# Side-chain edits in a minibinder against a 4Fe-4S ferredoxin domain protein

Target sequence: MKVLMVDIDKCTGCRACEYACSFAHNGDFNPLNSRIHISEFLDDFVFVPTYCTQCNEAYCVDVCPTKALGRSQSGIVELDYNKCIGCKQCVIACPWGNIKLSSDSKRVIKCDLCGGDPKCVKVCHAGALEFVDVEDAVLDKQIRAAANLKRTAMVGV

Starting binder sequence: SELFRYRHELNIPGMNPDDNEDYQLVMIILATMIHSVREQLLAMGKSPEEIEERIAKLEERGKILIEMYKNGVSIEEMKKIFKEMKKMVLQ

A model of the two together, with the target as the first chain:
């Protein structure tokens, strides 16, 4: 299964991902309706995209009293609005805060990876957001960590 | 430092959910770049007249990029051009 991955060193904080997400799902350009969120740490000039990780042990699925949250055939955790009663237990249960209410309709909204075609990745001109298999994401993080250690060791030469 | 900052709603007139996806992405990239450049020029203390002049040049170059898309230029190549345009306008 593919998931979102981020290299925060590349993120410029432009918020194009939020606007693309809001437009794809709501037809507007309002970050309050985005299912991905840029956190700004302006003291350090750091920007961190946060997003749904499509957890294997999805607390949002476990707490849903009507089973409105479930996995698709592709493994994406999706919300069936016909079954949703708006109880917001999934909002509280998400340890990452990645389930929220839309600003206009106040319905629960959650990232669904755009059905396997995430617009946030496509619009990310800095290349900070990627859509990758989980195993490839682990390898990439290992390579980046190793490169950082190598670079640090070589600076002393 | 705060995890939440003031967020800005954009207005991208004439954009339609039925438009071609790459066109939609190009328009979003352009709109976010224009907003970013405007904010940076304000922070640099530029006059309203100079800001609008530079934004108008950026918008005109954006029309060229839309034509490049229509002529089959890939979105990956367009992303590189957007990066250079932002750099040049801020100089």
């Amino acid at each position: 299964m593919k998931v979102l991955m981020v290299d925060i060193d590349k993120c410029t904080g432009c918020r194009a991902c939020e606007y693309a997400c809001s437009f794809a799902h709501n037809g507007d350009f309002n970050p309050l309706n985005s299912r991905i969120h840029i956190s700004e740490f302006l003291d350090d000039f750091v920007f961190v995209p946060t997003y749904c990780t499509q957890c294997n042990e999805a607390y949002c699925v476990d707490v849903c009293p009507t089973k409105a949250l479930g996995r698709s055939q592709s493994g994406i955790v999706e919300l069936d609005y016909n079954k949703c009663i708006g109880c917001k237990q999934c909002v509280i249960a998400c340890p990452w805060g990645n389930i929220k209410l839309s600003s206009d309709s106040k319905r629960v909204i959650k990232c669904d990876l755009c059905g396997g075609d995430p617009k946030c990745v496509k619009v990310c001109h800095a290349g900070a957001l990627e859509f990758v298999d989980v195993e490839d994401a682990v390898l990439d993080k290992q390579i980046r960590a190793a490169a950082n250690l190598k670079r640090t060791a070589m600076v002393g030469v | 430092s705060e995890l939440f900052r003031y967020r800005h709603e954009l207005n991208i007139p004439g954009m339609n959910p039925d438009d071609n996806e790459d066109y939609q992405l190009v328009m979003i990239i352009l709109a976010t770049m224009i907003h970013s450049v405007r904010e940076q020029l304000l922070a640099m203390g530029k006059s309203p007249e100079e800001i609008e002049e530079r934004i108008a040049k950026l918008e005109e170059r954006g029309k060229i990029l839309i034509e490049m898309y229509k002529n089959g230029v890939s979105i990956e190549e367009m992303k590189k051009i957007f990066k250079e345009m932002k750099k040049m306008v801020l100089q």

The target was a 4Fe-4S ferredoxin iron-sulfur binding domain-containing protein, and the binder was a 91-residue minibinder. All structures and outcomes were computed, so every effect on binding should be read as a prediction.

The site centered on a nonpolar patch formed by target Ala16, Tyr19, Ala20, Phe23 and Phe29. It extended to target Lys119, Lys122, Val123 and His125, and to target Asn30, Pro31 and Glu40. The starting binder covered this surface with its N-terminal loop and helix 1, while helix 3 reached target His125. Each variant was compared with the parent sequence, meaning the best design up to that point, and its edits were carried forward only if it ranked higher.

## The N-terminal loop and helix 1

For the variant combining binder Leu10 to Phe and Arg38 to Asn, predicted affinity fell far below that of the parent sequence. Leu10 had rested against target Tyr19 and shared a backbone hydrogen bond with target Phe29, whereas Arg38 had no lasting contact. The variant could not be placed reliably on the target. A rigid ring at position 10 may have disturbed the backbone pairing, although the edits were not separated. Neither was kept.

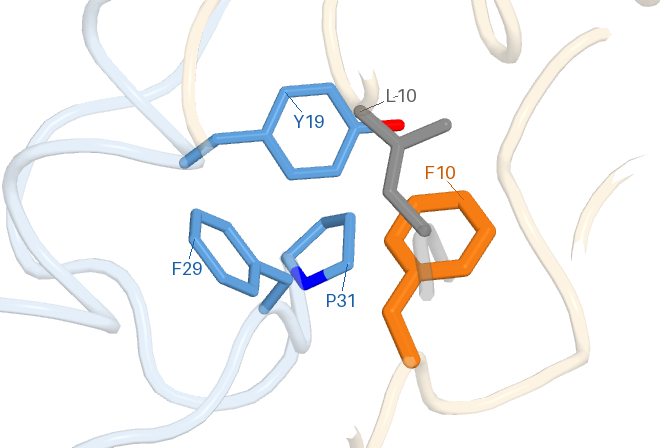
Binder Leu10 to Phe beside target Tyr19, Phe29 and Pro31, with the old side chain in gray, the new one in orange and target residues in blue. Here and below, any dashes link polar atoms that lie close in one sampled model; the text goes by what most predictions agree on, which may be fewer bonds.

With binder Glu21 to Tyr, predicted binding went down. Glu21 had formed salt bridges with target Lys119 and Lys122, despite lying near the negative charge of target Asp117. No dependable arrangement emerged for the tyrosine variant. The result suggested that pairing with the lysines was worth more than relief from the nearby aspartate, and Glu21 stayed.

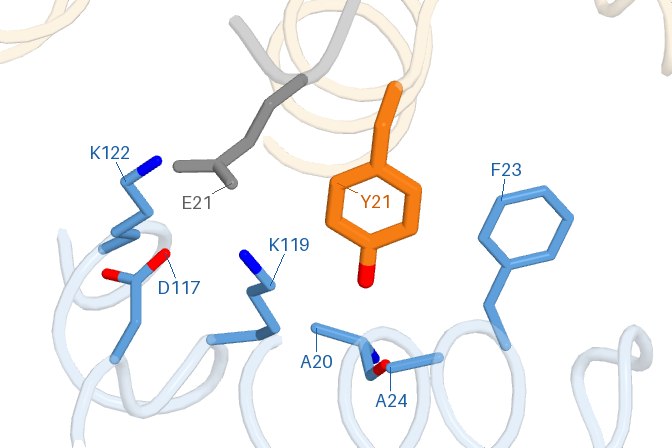
Binder Glu21 to Tyr, with target Phe23, Asp117, Lys119 and Lys122.

When binder Arg5 to Tyr, Arg7 to Ile and His8 to Trp were modeled together, the complex was strongly destabilized. Arg5 had made a salt bridge with target Glu40 and touched target Leu42. Arg7 had lain against target Pro31, near the like charges of target Arg15 and Lys100, and the backbone of His8 had hydrogen-bonded to target Tyr19. The new contacts were uncertain. Losing the salt bridge or crowding the loop could have outweighed any reduction in repulsion, and the edits were dropped.

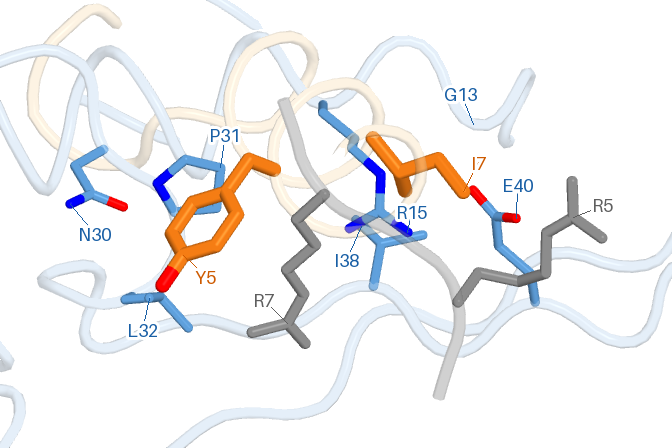
Binder Arg5 to Tyr and Arg7 to Ile, overlaid on the parent pose near target Arg15, Pro31, Leu32 and Glu40.

The affinity of the variant with binder Glu21 to Asp and Leu25 to Glu was predicted to sink below that of the parent sequence. Leu25 had made nonpolar contact with target Lys122 and Val123, next to the salt bridges of binder Glu21. Aspartate keeps the charge but shortens the reach, and glutamate puts a charge where a hydrocarbon had been. Either could explain the loss, since the variant's position was unresolved, and neither was retained.

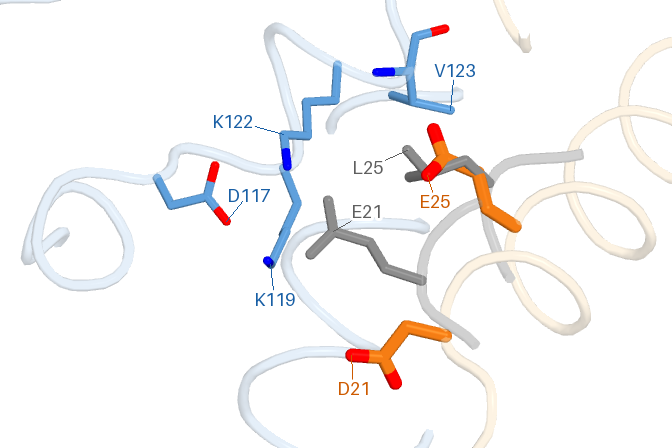
Binder Glu21 to Asp and Leu25 to Glu, overlaid on the parent pose with target Asp117, Lys119, Lys122 and Val123.

With binder Arg5 to Lys, Ile28 to Trp and Lys79 to Thr, recognition of the target was expected to deteriorate sharply. Ile28 had nestled among target Ala16, Ala20, Phe29 and Val123, while Lys79 had touched target His125 and Arg5 had paired with target Glu40. The variant gave no trustworthy complex and was set aside. Tryptophan was plausibly too large for the central hollow, though the other edits may have contributed.

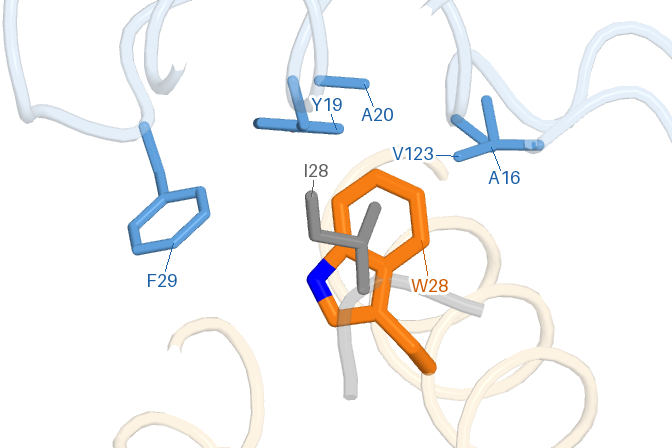
Binder Ile28 to Trp among target Ala16, Tyr19, Ala20, Phe29 and Val123.

After Glu9 to Lys, Leu25 to Lys and Gln40 to Phe, the binder was predicted to bind much more loosely. Glu9 had leaned on target Asn30, and Gln40 had lacked a consistent partner. A lysine replacing Leu25 would bring positive charge toward target Lys122 and offer less nonpolar surface to target Val123. Without a settled structure this remained an inference, and the parent sequence was unchanged.

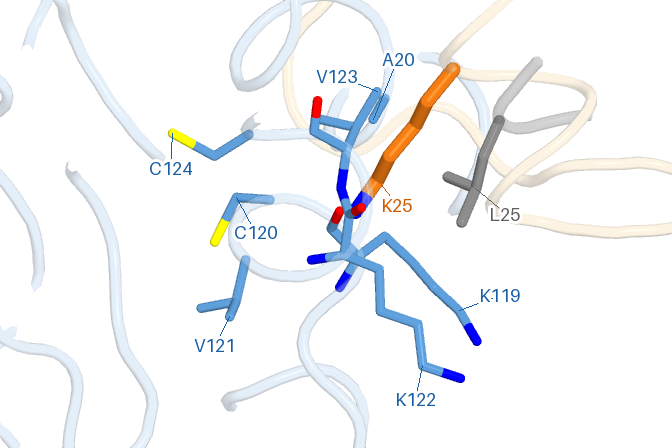
Binder Leu25 to Lys, overlaid on the parent pose near target Lys119, Lys122 and Val123.

For the variant with binder Glu9 to Lys, Leu25 to Lys and Thr32 to Ser, computed affinity fell steeply. Thr32 had sat against target Ala16 and Tyr19, but the serine's contacts could not be established. This variant and the previous one shared both lysines, which pointed to one or both as a likely cause and said little about serine. It too was discarded.

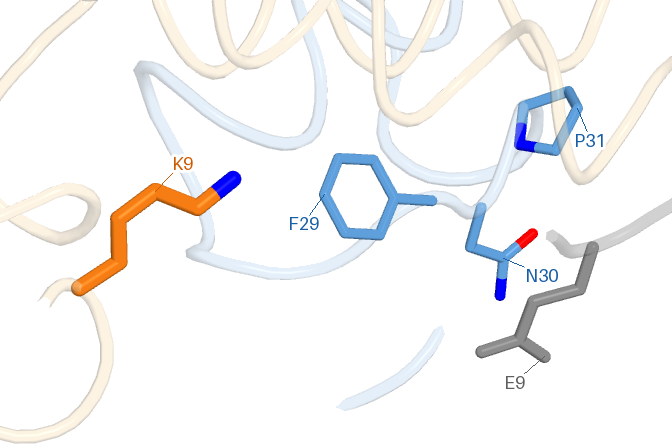
Binder Glu9 to Lys, overlaid on the parent pose beside target Phe29, Asn30 and Pro31.

## The loop around the aromatic patch

With binder Leu10 to Met, predicted binding stayed about level. Methionine preserved both the contact with target Tyr19 and the backbone hydrogen bond with target Phe29. Elsewhere, binder Arg7 came against target Arg15, and binder Pro17 left target Phe23. A flexible side chain of similar size thus appeared acceptable here, but it offered no clear advantage and Leu10 was kept.

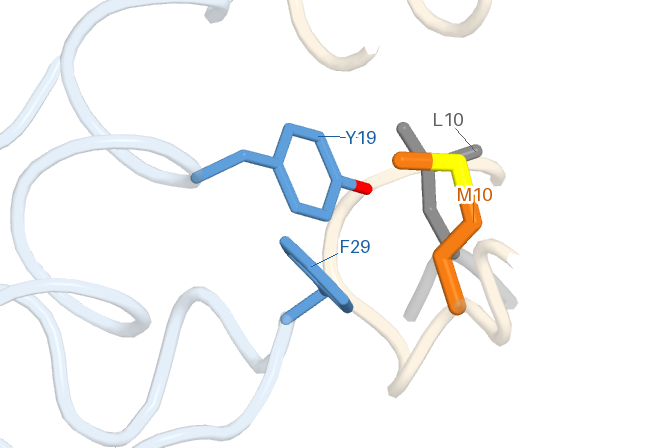
Binder Leu10 to Met beside target Tyr19 and Phe29.

When binder Asn16 to Val was modeled, the complex was greatly destabilized. Asn16 had only grazed target Phe23, and the variant had no well-defined placement, so the contacts did not explain the loss. Asparagine can support turns that a beta-branched valine accommodates poorly, which made a change in loop shape one possibility. Asn16 remained.

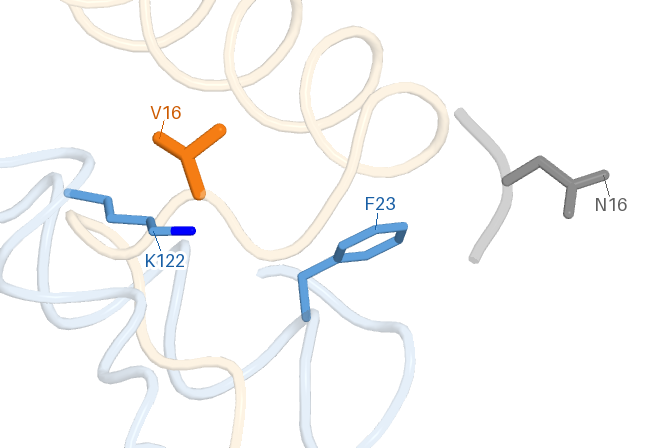
Binder Asn16 to Val, overlaid on the parent pose with target Phe23 and Lys122.

## The middle of helix 1

The affinity of the binder Ile29 to His variant was predicted to drop below that of the parent sequence. Ile29 had pressed against target His125, and no reliable geometry was obtained for its replacement. The target's ring seemed to be better served by an aliphatic neighbor than by another polar imidazole, and the edit was not carried forward.

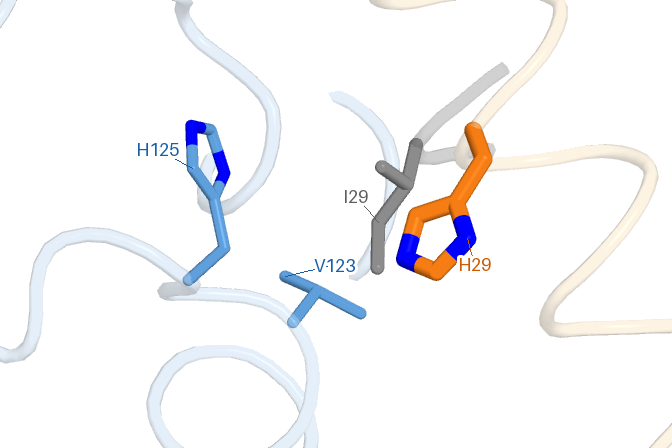
Binder Ile29 to His beside target Val123 and His125.

With binder Ser1 to Val, Leu10 to Phe and Leu25 to Tyr, recognition was expected to worsen greatly. Ser1 had only brushed target Asp43, whereas Leu10 had met target Tyr19 and Leu25 had met target Lys122 and Val123. The variant's binding mode was unclear, and it was rejected. Both variants bearing Phe10 had now fared badly, consistent with a poor fit for the ring, but the bulk of Tyr25 was also a candidate.

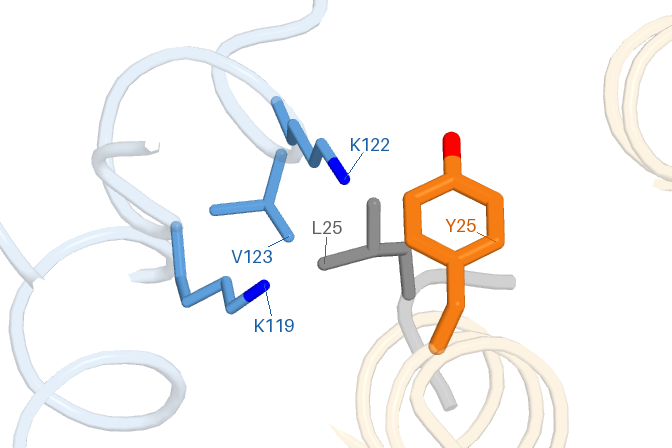
Binder Leu25 to Tyr near target Lys119, Lys122 and Val123.

After Leu25 to Gln and Thr32 to Ser, the binder was predicted to hold the target far more weakly. Glutamine would put a polar amide where leucine had covered target Lys122 and Val123, and serine would remove a methyl group near target Ala16 and Tyr19. No convincing complex was found, and neither edit was kept. Every charged or polar replacement of Leu25 had accompanied a loss, suggesting a need for nonpolar character, although none was tested alone.

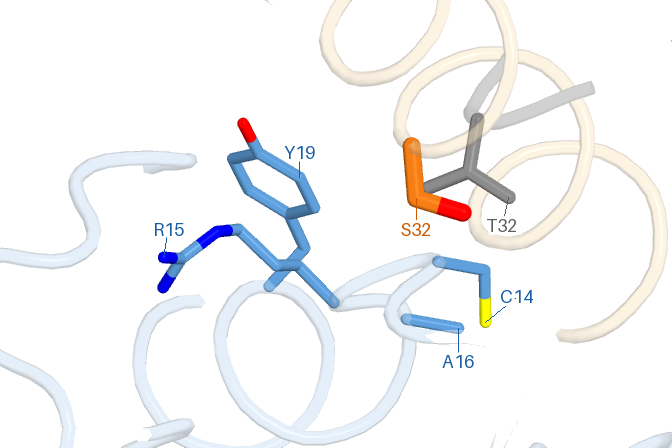
Binder Thr32 to Ser with target Cys14, Arg15, Ala16 and Tyr19.

## Helix 3 and the central patch

For the binder Lys86 to Arg variant, predicted affinity rose far above that of the parent sequence. Lys86, in helix 3, had made no persistent contact, but arginine reached target Thr12. Binder Asp22 also gained a salt bridge with target Lys122, binder Met33 met target His125, and binder Ile28 exchanged target Val123 for Phe23. Packing was lost between binder Pro17 and target Phe23, and between binder Glu21 and target Lys122. Arginine's longer reach and broad guanidinium group may have anchored this edge and helped helix 1 settle. This variant became the parent sequence.

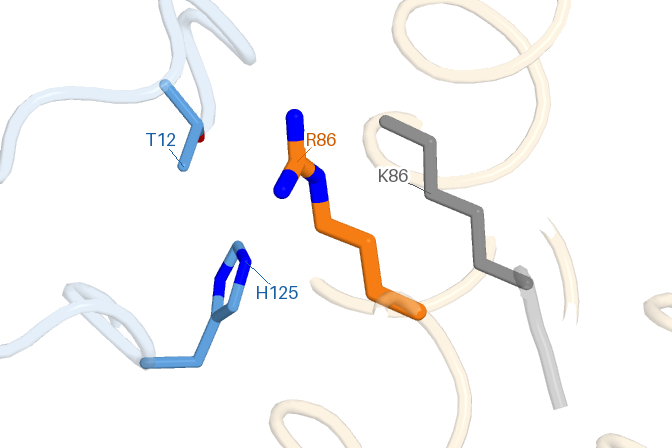
Binder Lys86 to Arg with target Thr12 and His125.

With binder His8 to Ile, Leu10 to Tyr and Gln40 to Phe, predicted binding went down sharply. The backbones of His8 and Leu10 had hydrogen-bonded to target Tyr19 and Phe29, respectively, while Gln40 had no regular contact. The variant could not be positioned with confidence. An aromatic residue at position 10 may again have strained the loop, but Phe40 had also appeared in an earlier loss, and Ile8 was not tested separately. None was kept.

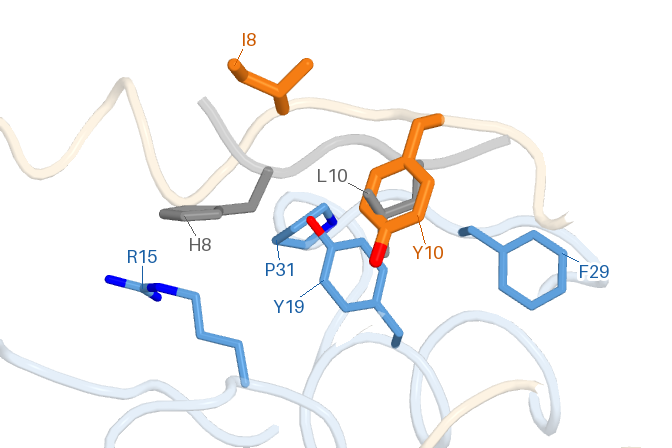
Binder Leu10 to Tyr and His8 to Ile near target Arg15, Tyr19, Phe29 and Pro31.

When binder Gln24 to Ile and Lys83 to Arg were modeled, the complex was stabilized. Gln24 had touched target Phe23, and isoleucine extended that contact to target Phe29. Lys83 had scarcely reached target His125 and Ala126, whereas arginine hydrogen-bonded to the His125 backbone. Binder Leu25, Thr32 and Ile75 gained contacts with target Ala20, Cys14 and Lys122, respectively. Binder Glu21 lost its salt bridge to target Lys122, and binder Ile28 left target Phe23. The added nonpolar contact, the hydrogen bond or both could have accounted for the gain, and both edits entered the parent sequence.

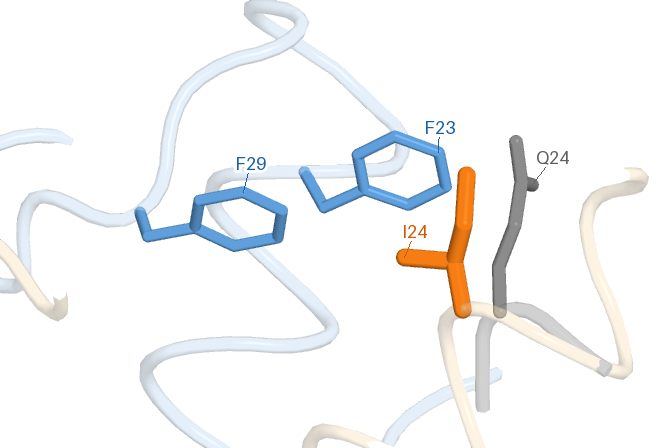
Binder Gln24 to Ile beside target Phe23 and Phe29.

The affinity of the variant with binder Ile24 to Gln, Leu25 to Met and Thr32 to Ser was predicted to rise above that of the parent sequence. The restored Gln24 kept target Phe23 but gave up Phe29, Met25 kept target Lys122 and Val123 but not Ala20, and Ser32 kept target Ala16 and Tyr19 but not Cys14. These local losses did not explain the gain.

The binder also shifted on the target. Its Arg5 met target Leu32, and its Tyr6 lay against target Arg15 and hydrogen-bonded to target Tyr19. Binder Arg7 moved away from the like charge of target Arg15, while binder Asp22 lost its salt bridge with target Lys122. The benefit may have come from this reseating of the loop, and no single edit could be credited. All three were kept.

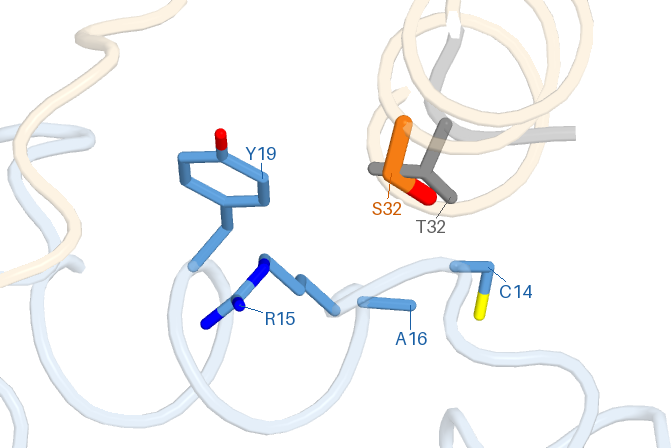
Binder Thr32 to Ser beside target Cys14, Arg15, Ala16 and Tyr19.

## The whole interface

This last variant was the best design overall, with predicted binding far better than at the start. Its net edits were Leu25 to Met, Thr32 to Ser, Lys83 to Arg and Lys86 to Arg.

Final binder sequence: SELFRYRHELNIPGMNPDDNEDYQMVMIILASMIHSVREQLLAMGKSPEEIEERIAKLEERGKILIEMYKNGVSIEEMKKIFREMRKMVLQ

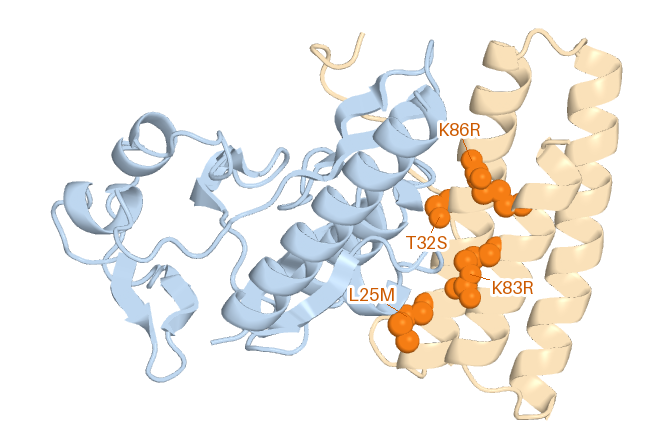
The final complex, with the target in pale blue, the binder in pale orange and side chains that differ from the start as orange spheres.

The predictions favored a binder that met the target's aromatic patch and the neighboring Val123 and His125 with medium-sized nonpolar side chains. This meant Leu or Met at binder positions 10 and 25 and Ile at positions 28 and 29, supported by loop backbone hydrogen bonds to target Tyr19 and Phe29. Binder position 24 held either Gln or Ile in improved designs, and position 32 held either Thr or Ser, although Ser32 also appeared in losing combinations.

Around that core, the predictions favored binder Glu21 facing target Lys119 and Lys122, Asn16 retained in the loop, and arginines on helix 3. Binder Arg86, against target Thr12, gave the only gain traced to a single edit, while Arg83 supplied a hydrogen bond to the backbone of target His125. Single edits argued against Val16, Tyr21 and His29 in the binder. Combined edits argued, less directly, against aromatic rings at positions 10 and 28, charged or polar groups at position 25, and replacing several residues of the N-terminal loop at once.